# Reshaping a nanobody against a Panacea domain protein

The target is an antitoxin SocA-like Panacea domain-containing protein from Pseudidiomarina marina.

Target sequence: MGLIMLSNDVFAKALLQRAESKHISVDNLKLQKLTYYCQGYHLAIYKEPAFDGEICAWEHGPVVSELYNTYRGFGSTCIISQADTDYFSEISESVQHIVDWVLETYGRVGSWTLRNKTHQERPWLSHYDSETCKADNRVITHTELQSFFKENLVAAQDSYLAALLDSVESEAIDVPEHIQNEDQFYAWIMDDSQS

Starting nanobody, numbered sequentially rather than by an antibody scheme: QVQLVESGGGSVQAGGSLRLSCAASGYTYNIVAMAWFRQAPGKGDERVAVILTDSGSANYADSVKGRFTISQDNAKNTVYLQMNSLKPEDTALYYCASIRELTSRRVLYNWGQGTQVTVSS

This is the structural model for those sequences.
Amino acid sequence: MGLIMLSNDVFAKALLQRAESKHISVDNLKLQKLTYYCQGYHLAIYKEPAFDGEICAWEHGPVVSELYNTYRGFGSTCIISQADTDYFSEISESVQHIVDWVLETYGRVGSWTLRNKTHQERPWLSHYDSETCKADNRVITHTELQSFFKENLVAAQDSYLAALLDSVESEAIDVPEHIQNEDQFYAWIMDDSQS
Amino acid sequence: QVQLVESGGGSVQAGGSLRLSCAASGYTYNIVAMAWFRQAPGKGDERVAVILTDSGSANYADSVKGRFTISQDNAKNTVYLQMNSLKPEDTALYYCASIRELTSRRVLYNWGQGTQVTVSS
């Protein structure tokens, strides 16, 4: 189906690198929200997570705790991406498509605005107690994410996301396992024995 | 979604020529190839030509090599099939397909409705 699940560390580096190439500033709070949207839409469209790691419902919204801790040294300042490896080109194309869409859609929205948006969404709200005014800090499950983002995807009527969903839910064809590189892929497409 | 609309079909005498067009509209992201297929009465589908959208490299079924030419006009999102020296056995419903790369392990074909070509002797 897809590639082996991506580590949250490599995912975040790919996202940050791509954001930098698009001139999008990302602090730690925004990183967490963009990561949440990426995971949710990838689950809704491709029926699998974009990366390994749990998203938890914290006071300021959905967070991957390991990523938050990795980048806490920046405080509230923008994260500076290291440019010694091309992380974005190494992630799967399904994750690339979602990262690009999320960056284009939410990347220039302010970090607190995104945080406030997540506070109006069921995945976080289902972990919030209005009497104590506290989130429960528990895991937002893949099922909770997938359910909400599938509804949100349909309601948004976004043509790009709809095309991605259509492609997954229609008659896709598996590339044979022996095809391992781009040259072999194009040769396979060109082979006149194709059905 | 991509929508494919064929045109240019019709009736022609053996030895004649026709040019089919396939106009693509809608979402064309990651379409890596376009192809022409045909379905003759009582036979299965046959891919007659394929073209890679980025390089323009093409390949053909043996039955049409030297007679058919696939080409593209990226500015109009249109793919053509020039059919020369037509034979009665070329009679078929001709339809185009787009091949979209979804992931490195999955591709998606989208199909047009087709246009009829009839070659009389």

Every structure and binding outcome here is a computed prediction, not a measurement.

## Trial 1

Is Glu101Arg likely to harm binding?

Result: No, it is likely beneficial. The starting binder has no reliable pose, whereas this variant settles with Arg101, in CDR3, forming a salt bridge to target Glu182 and lying against target Phe185. Reversing the charge plausibly turns repulsion into attraction. This becomes the baseline.

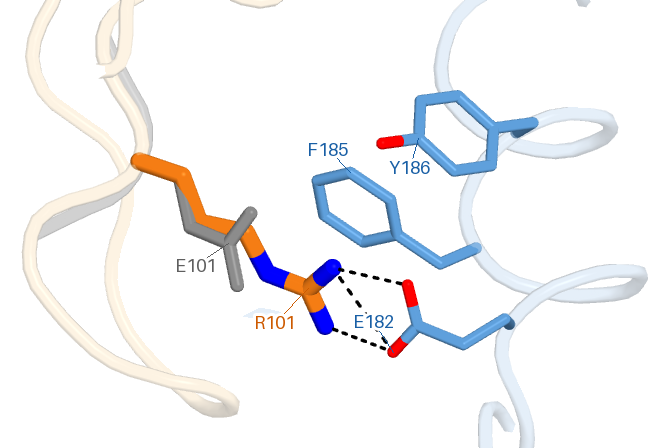
Glu101Arg, with the old side chain overlaid in gray, the new one in orange, and target Glu182, Phe185 and Tyr186 in blue. Only one of the repeated predictions is pictured each time, with dashes for its possible hydrogen bonds; the text goes by what most predictions agree on, which may be fewer bonds.

## Trial 2

Should Thr28Phe with Met34Gly and Arg105Lys be considered a gain-of-binding variant?

Result: No, predicted binding is about the same, so the baseline stays. In CDR1, Phe28 gains contact with target Gly2 and Leu3, while position 34 still has no steady partner. In CDR3, Lys105 keeps the backbone pairing with target Val175 but loses arginine's hydrogen bonds to the target backbone at Val175, Pro176 and Ile179. Gains and losses may cancel.

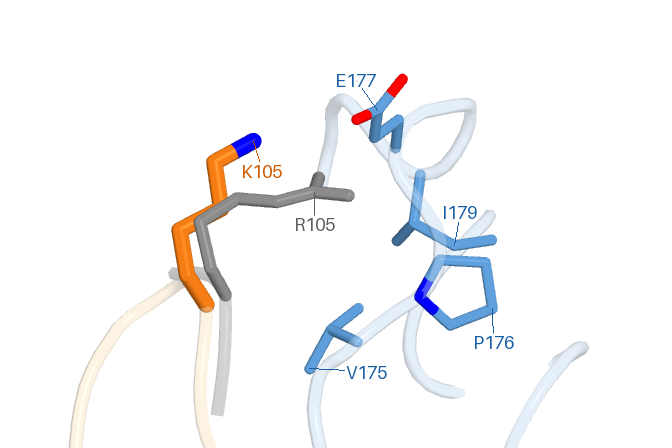
Arg105Lys beside target Val175, Pro176 and Ile179.

## Trial 3

Should the variant with Thr28Ile and Val107Ile bind worse than the baseline?

Result: No, it is predicted to bind similarly, and is not kept. Position 28 has no steady contact either way. Although the pose shifts, Ile107 in CDR3 does valine's job, hydrogen bonding backbone to backbone with target Ile173 and nestling against the target's hydrophobic Ile173, Phe185 and Trp188.

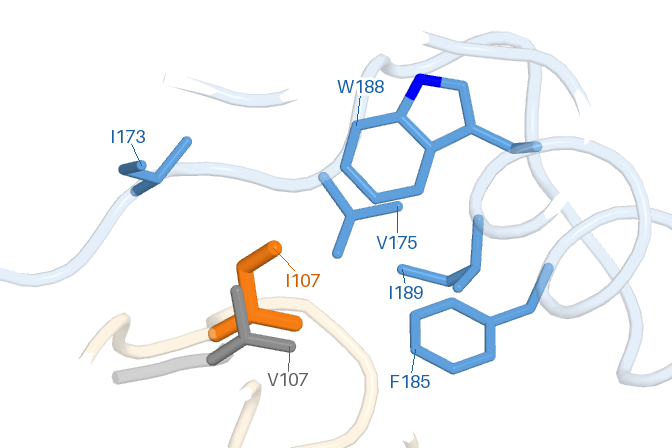
Val107Ile among target Ile173, Phe185 and Trp188.

## Trial 4

Is Thr28Ile with Leu108Arg bad news for binding?

Result: Yes, the prediction is bad news, and the pair is dropped. The binder's Leu108, in CDR3, rests against target Glu171 in the baseline, while the variant has no dependable pose. Arginine is the tempting suspect, since Ile28 is tolerated in trial 3, but neither mutation is tested alone.

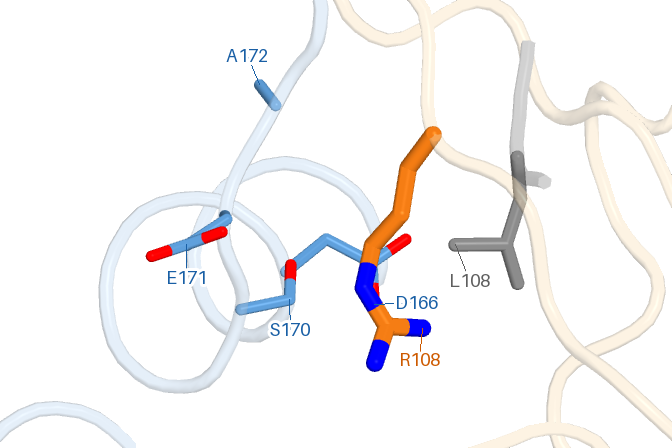
Leu108Arg near target Asp166, Ser170 and Glu171.

## Trial 5

Is binding worse or better with Ser57Asn and Val107Gly?

Result: Far worse in the prediction, with no reliable pose, so neither is kept. Ser57 in CDR2 only grazes target Met190, whereas the binder's Val107 sits against target Ile173, Phe185 and Trp188. Glycine removes that side chain and loosens the backbone, making it the likelier cause.

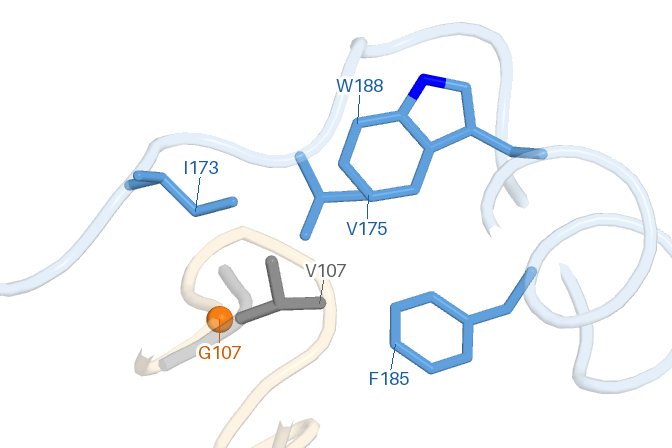
Val107Gly facing target Ile173, Phe185 and Trp188.

## Trial 6

Are Leu52Gly, Leu102Val and Arg106Glu together likely to harm binding?

Result: Yes, they are likely harmful, and the baseline stands. Before mutation, Leu52 in CDR2 touches target Tyr186 and Met190; in CDR3, Leu102 touches target Lys47 and Arg106 forms a salt bridge with target Asp174. The variant cannot be placed confidently. Lost packing and an acid facing an acid could both contribute.

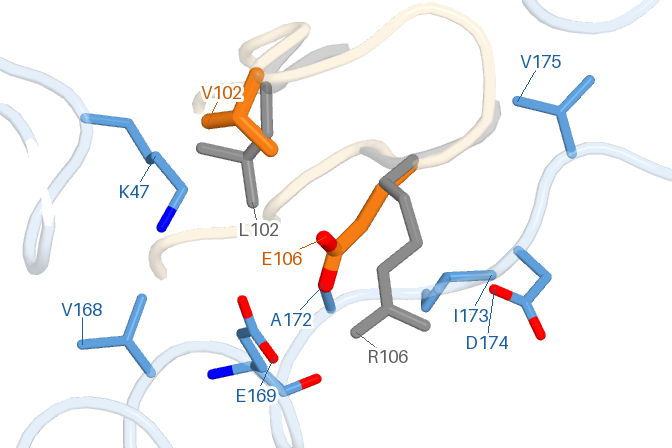
Arg106Glu and Leu102Val overlaid on the baseline pose, with target Lys47, Glu169 and Asp174.

## Trial 7

Should Val107Ile with Leu108Arg count as a gain-of-binding variant?

Result: No, it is predicted to be neutral, and is set aside. The binder's Ile107 preserves valine's contacts, while Arg108 merely brushes target Val168 and Glu171. Arginine is therefore tolerable here in some combinations, and the contacts do not explain the difference from trial 4.

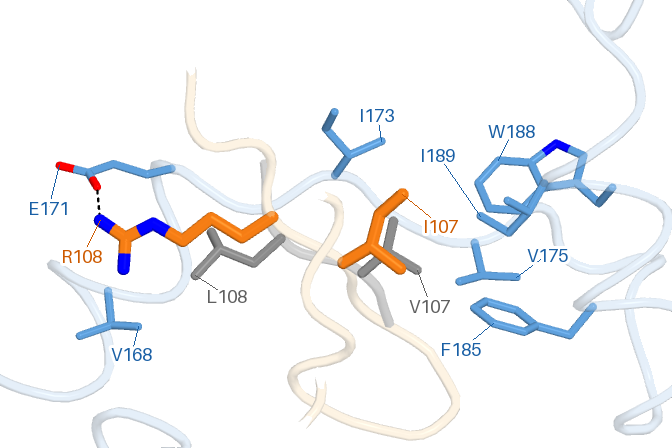
Val107Ile and Leu108Arg with target Val168, Glu171, Ile173 and Phe185.

## Trial 8

In deciding what to keep, should we expect Arg106Lys with Val107Ile to bind worse than the baseline?

Result: No, it is expected to bind better, and both mutations carry forward. The binder's Lys106 retains the salt bridge to target Asp174, gives up a hydrogen bond to target Glu169 and meets target Ala172. Ile107 keeps the same partners, and binder Asn74 gains a hydrogen bond to the backbone of target Met1. These conservative swaps may refine the fit, though neither earns sole credit.

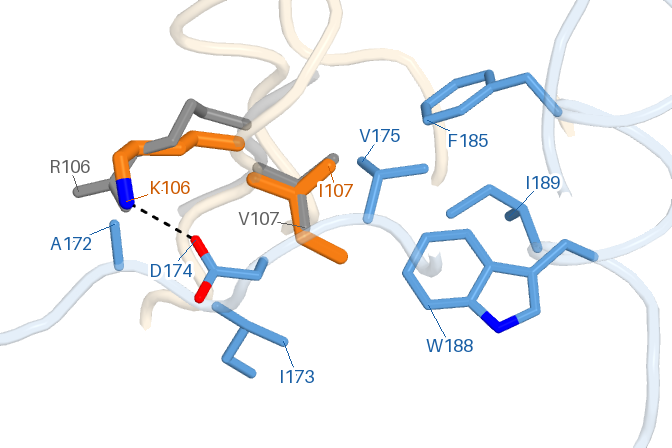
Arg106Lys and Val107Ile beside target Ala172, Ile173, Asp174 and Trp188.

## Trial 9

Would Leu102Gln with Arg105Tyr be bad news for binding?

Result: Yes, modeled binding worsens, so the baseline holds. The binder's Gln102 loses leucine's contact with target Lys47. Tyr105 keeps only the backbone pairing with target Val175, and the pose moves. Lys105 sheds the same bonds in trial 2 without a net penalty, so their loss may not be the whole explanation.

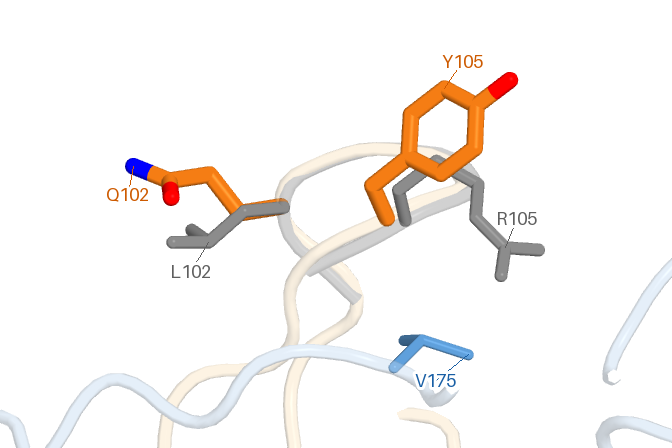
Arg105Tyr and Leu102Gln with target Val175, the baseline overlaid on the variant's pose.

## Trial 10

Is binding worse or better with Arg101Leu and Ile107Ala?

Result: It is predicted to be far worse, with no trustworthy pose, and both are discarded. Leucine cannot replace the salt bridge from binder Arg101 to target Glu182, and alanine is probably too short to cover target Ile173, Phe185 and Trp188. Two apparent anchors change at once.

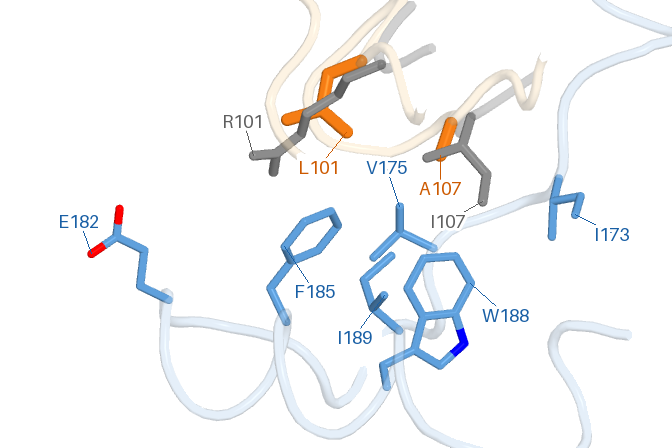
Arg101Leu and Ile107Ala near target Ile173, Glu182, Phe185 and Trp188.

## Trial 11

Is Val32Ile with Ile107Trp likely to harm binding?

Result: Yes, it is likely harmful, and is not kept. Ile32 in CDR1 adds target Tyr186 to valine's contact with target Phe185. The binder's Trp107 holds target Ile173 and Trp188 but loses Phe185, and binder Asn59 parts from target Met190. Tryptophan may be too bulky for this patch.

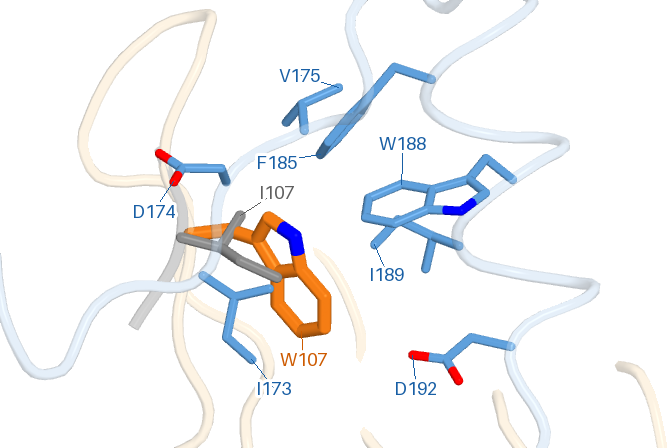
Ile107Trp among target Ile173, Phe185 and Trp188.

## Trial 12

Should Tyr27Arg with Tyr109Trp be considered a gain-of-binding variant?

Result: Yes, the predicted gain is large, giving a new baseline. Tyr27 in CDR1 lies against target Leu3, Met5, Glu48 and Pro49. In the shifted pose, Arg27 instead meets target Glu93 and His97 and hydrogen bonds to target Gln96, as does binder Tyr29. Trp109 in CDR3 touches target Ile173 more lightly than tyrosine does. A long, positive side chain plausibly suits the polar helix around Glu93, though the two mutations are not separated.

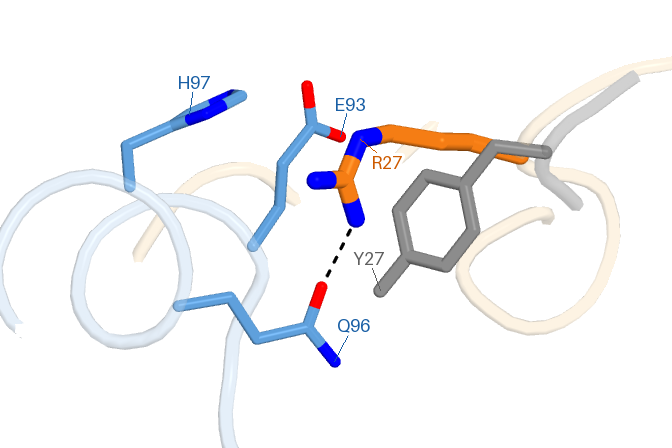
Tyr27Arg with target Glu93, Gln96 and His97, the earlier binder overlaid on the variant's pose.

## Trial 13

Should the variant with Leu52Ser, Asp54Ser and Ser104Thr bind worse than the baseline?

Result: No, it is predicted to bind better, and all three are kept. In CDR2, Ser52 retains target Tyr186 and Met190 but loses Ile189, and position 54 still skims Tyr186. In CDR3, Thr104 touches only target Leu3, giving up serine's wider contacts and its hydrogen bond to target Glu48. The benefit may be indirect: binder Val32, Arg47 and Arg101 gain contacts with target Tyr186, Asp191 and Gly2, respectively.

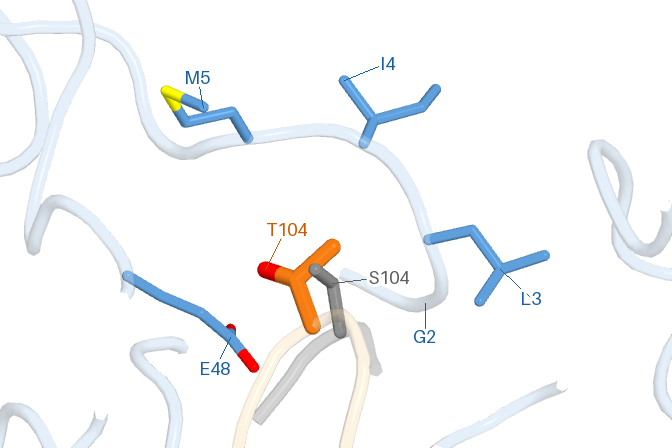
Ser104Thr beside target Gly2, Leu3, Ile4 and Glu48.

## Trial 14

Is Arg100Ile with Leu102Thr bad news for binding?

Result: Yes, predicted binding is far worse, and the pair is rejected. In CDR3, Ile100 loses arginine's salt bridge to target Glu93. The binder's Leu102 fits against target Tyr46, Glu93 and Ser94, its backbone hydrogen bonding to Ser94, whereas Thr102 ends up at target Ser167. Binder Arg27 also loses target Glu93 and Gln96 as the pose moves, suggesting these contacts support one another.

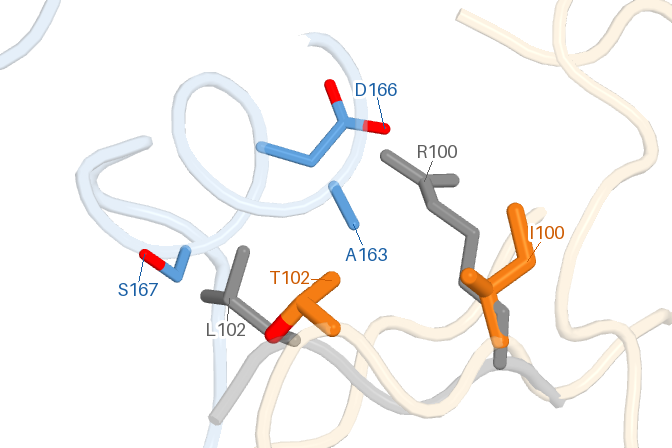
Arg100Ile and Leu102Thr with target Ala163, Asp166 and Ser167, the baseline overlaid on the variant's pose.

## Trial 15

Is binding worse or better with Thr104Ser and Lys106Arg?

Result: Far worse, as computed, so neither reversion is kept. The binder's Ser104 makes only glancing contacts where threonine rests on target Leu3. Arg106 keeps target Ala172 and the Asp174 salt bridge but loses lysine's contacts with target Tyr46 and Val168. Charge is unchanged, so shape probably matters at one or both positions.

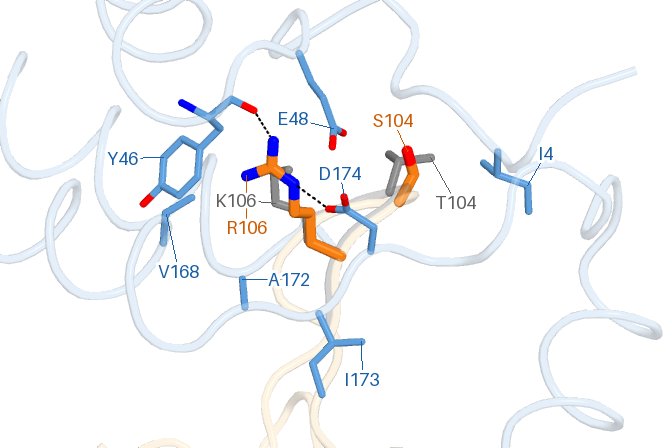
Thr104Ser and Lys106Arg near target Tyr46, Glu48, Val168 and Asp174.

## What this target wants

The best design comes from trial 13 and is predicted to bind far better than the start, with a confidently modeled interface. It carries Tyr27Arg, Leu52Ser, Asp54Ser, Glu101Arg, Ser104Thr, Arg106Lys, Val107Ile and Tyr109Trp.

Final sequence: QVQLVESGGGSVQAGGSLRLSCAASGRTYNIVAMAWFRQAPGKGDERVAVISTSSGSANYADSVKGRFTISQDNAKNTVYLQMNSLKPEDTALYYCASIRRLTTRKILWNWGQGTQVTVSS

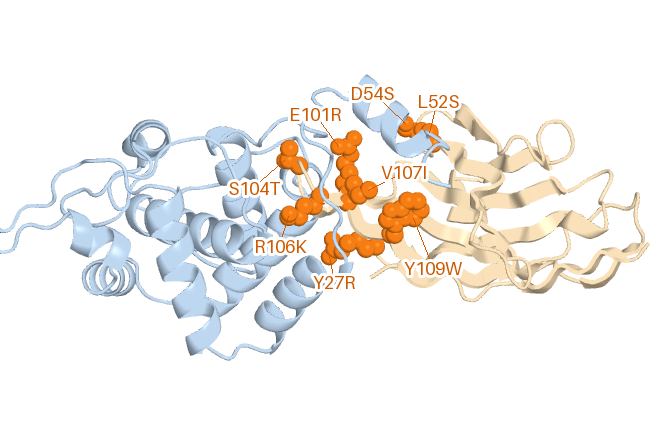
The final complex, with the target pale blue, the binder pale orange and the changed side chains as orange spheres.

The predictions favor positive binder side chains beside the target's acids: Arg27 and Arg100 at Glu93, Arg101 at Glu182, and Lys106 at Asp174. Only Arg101 is tested alone.

They also favor medium-sized hydrophobic residues in CDR3, with Leu102 against target Tyr46 and Ile107 against target Ile173, Phe185 and Trp188. Binder positions 105 and 107 pair with the target backbone at Val175 and Ile173, Thr104 rests on target Leu3, and framework Arg47 forms a salt bridge with target Asp192.

The choices to avoid, judged mostly from combined mutations, are acids at binder positions 101 and 106, tiny or very bulky residues at 107, polar replacements for Leu102, removing the charge at 100 or 101, and reverting 104 and 106 together.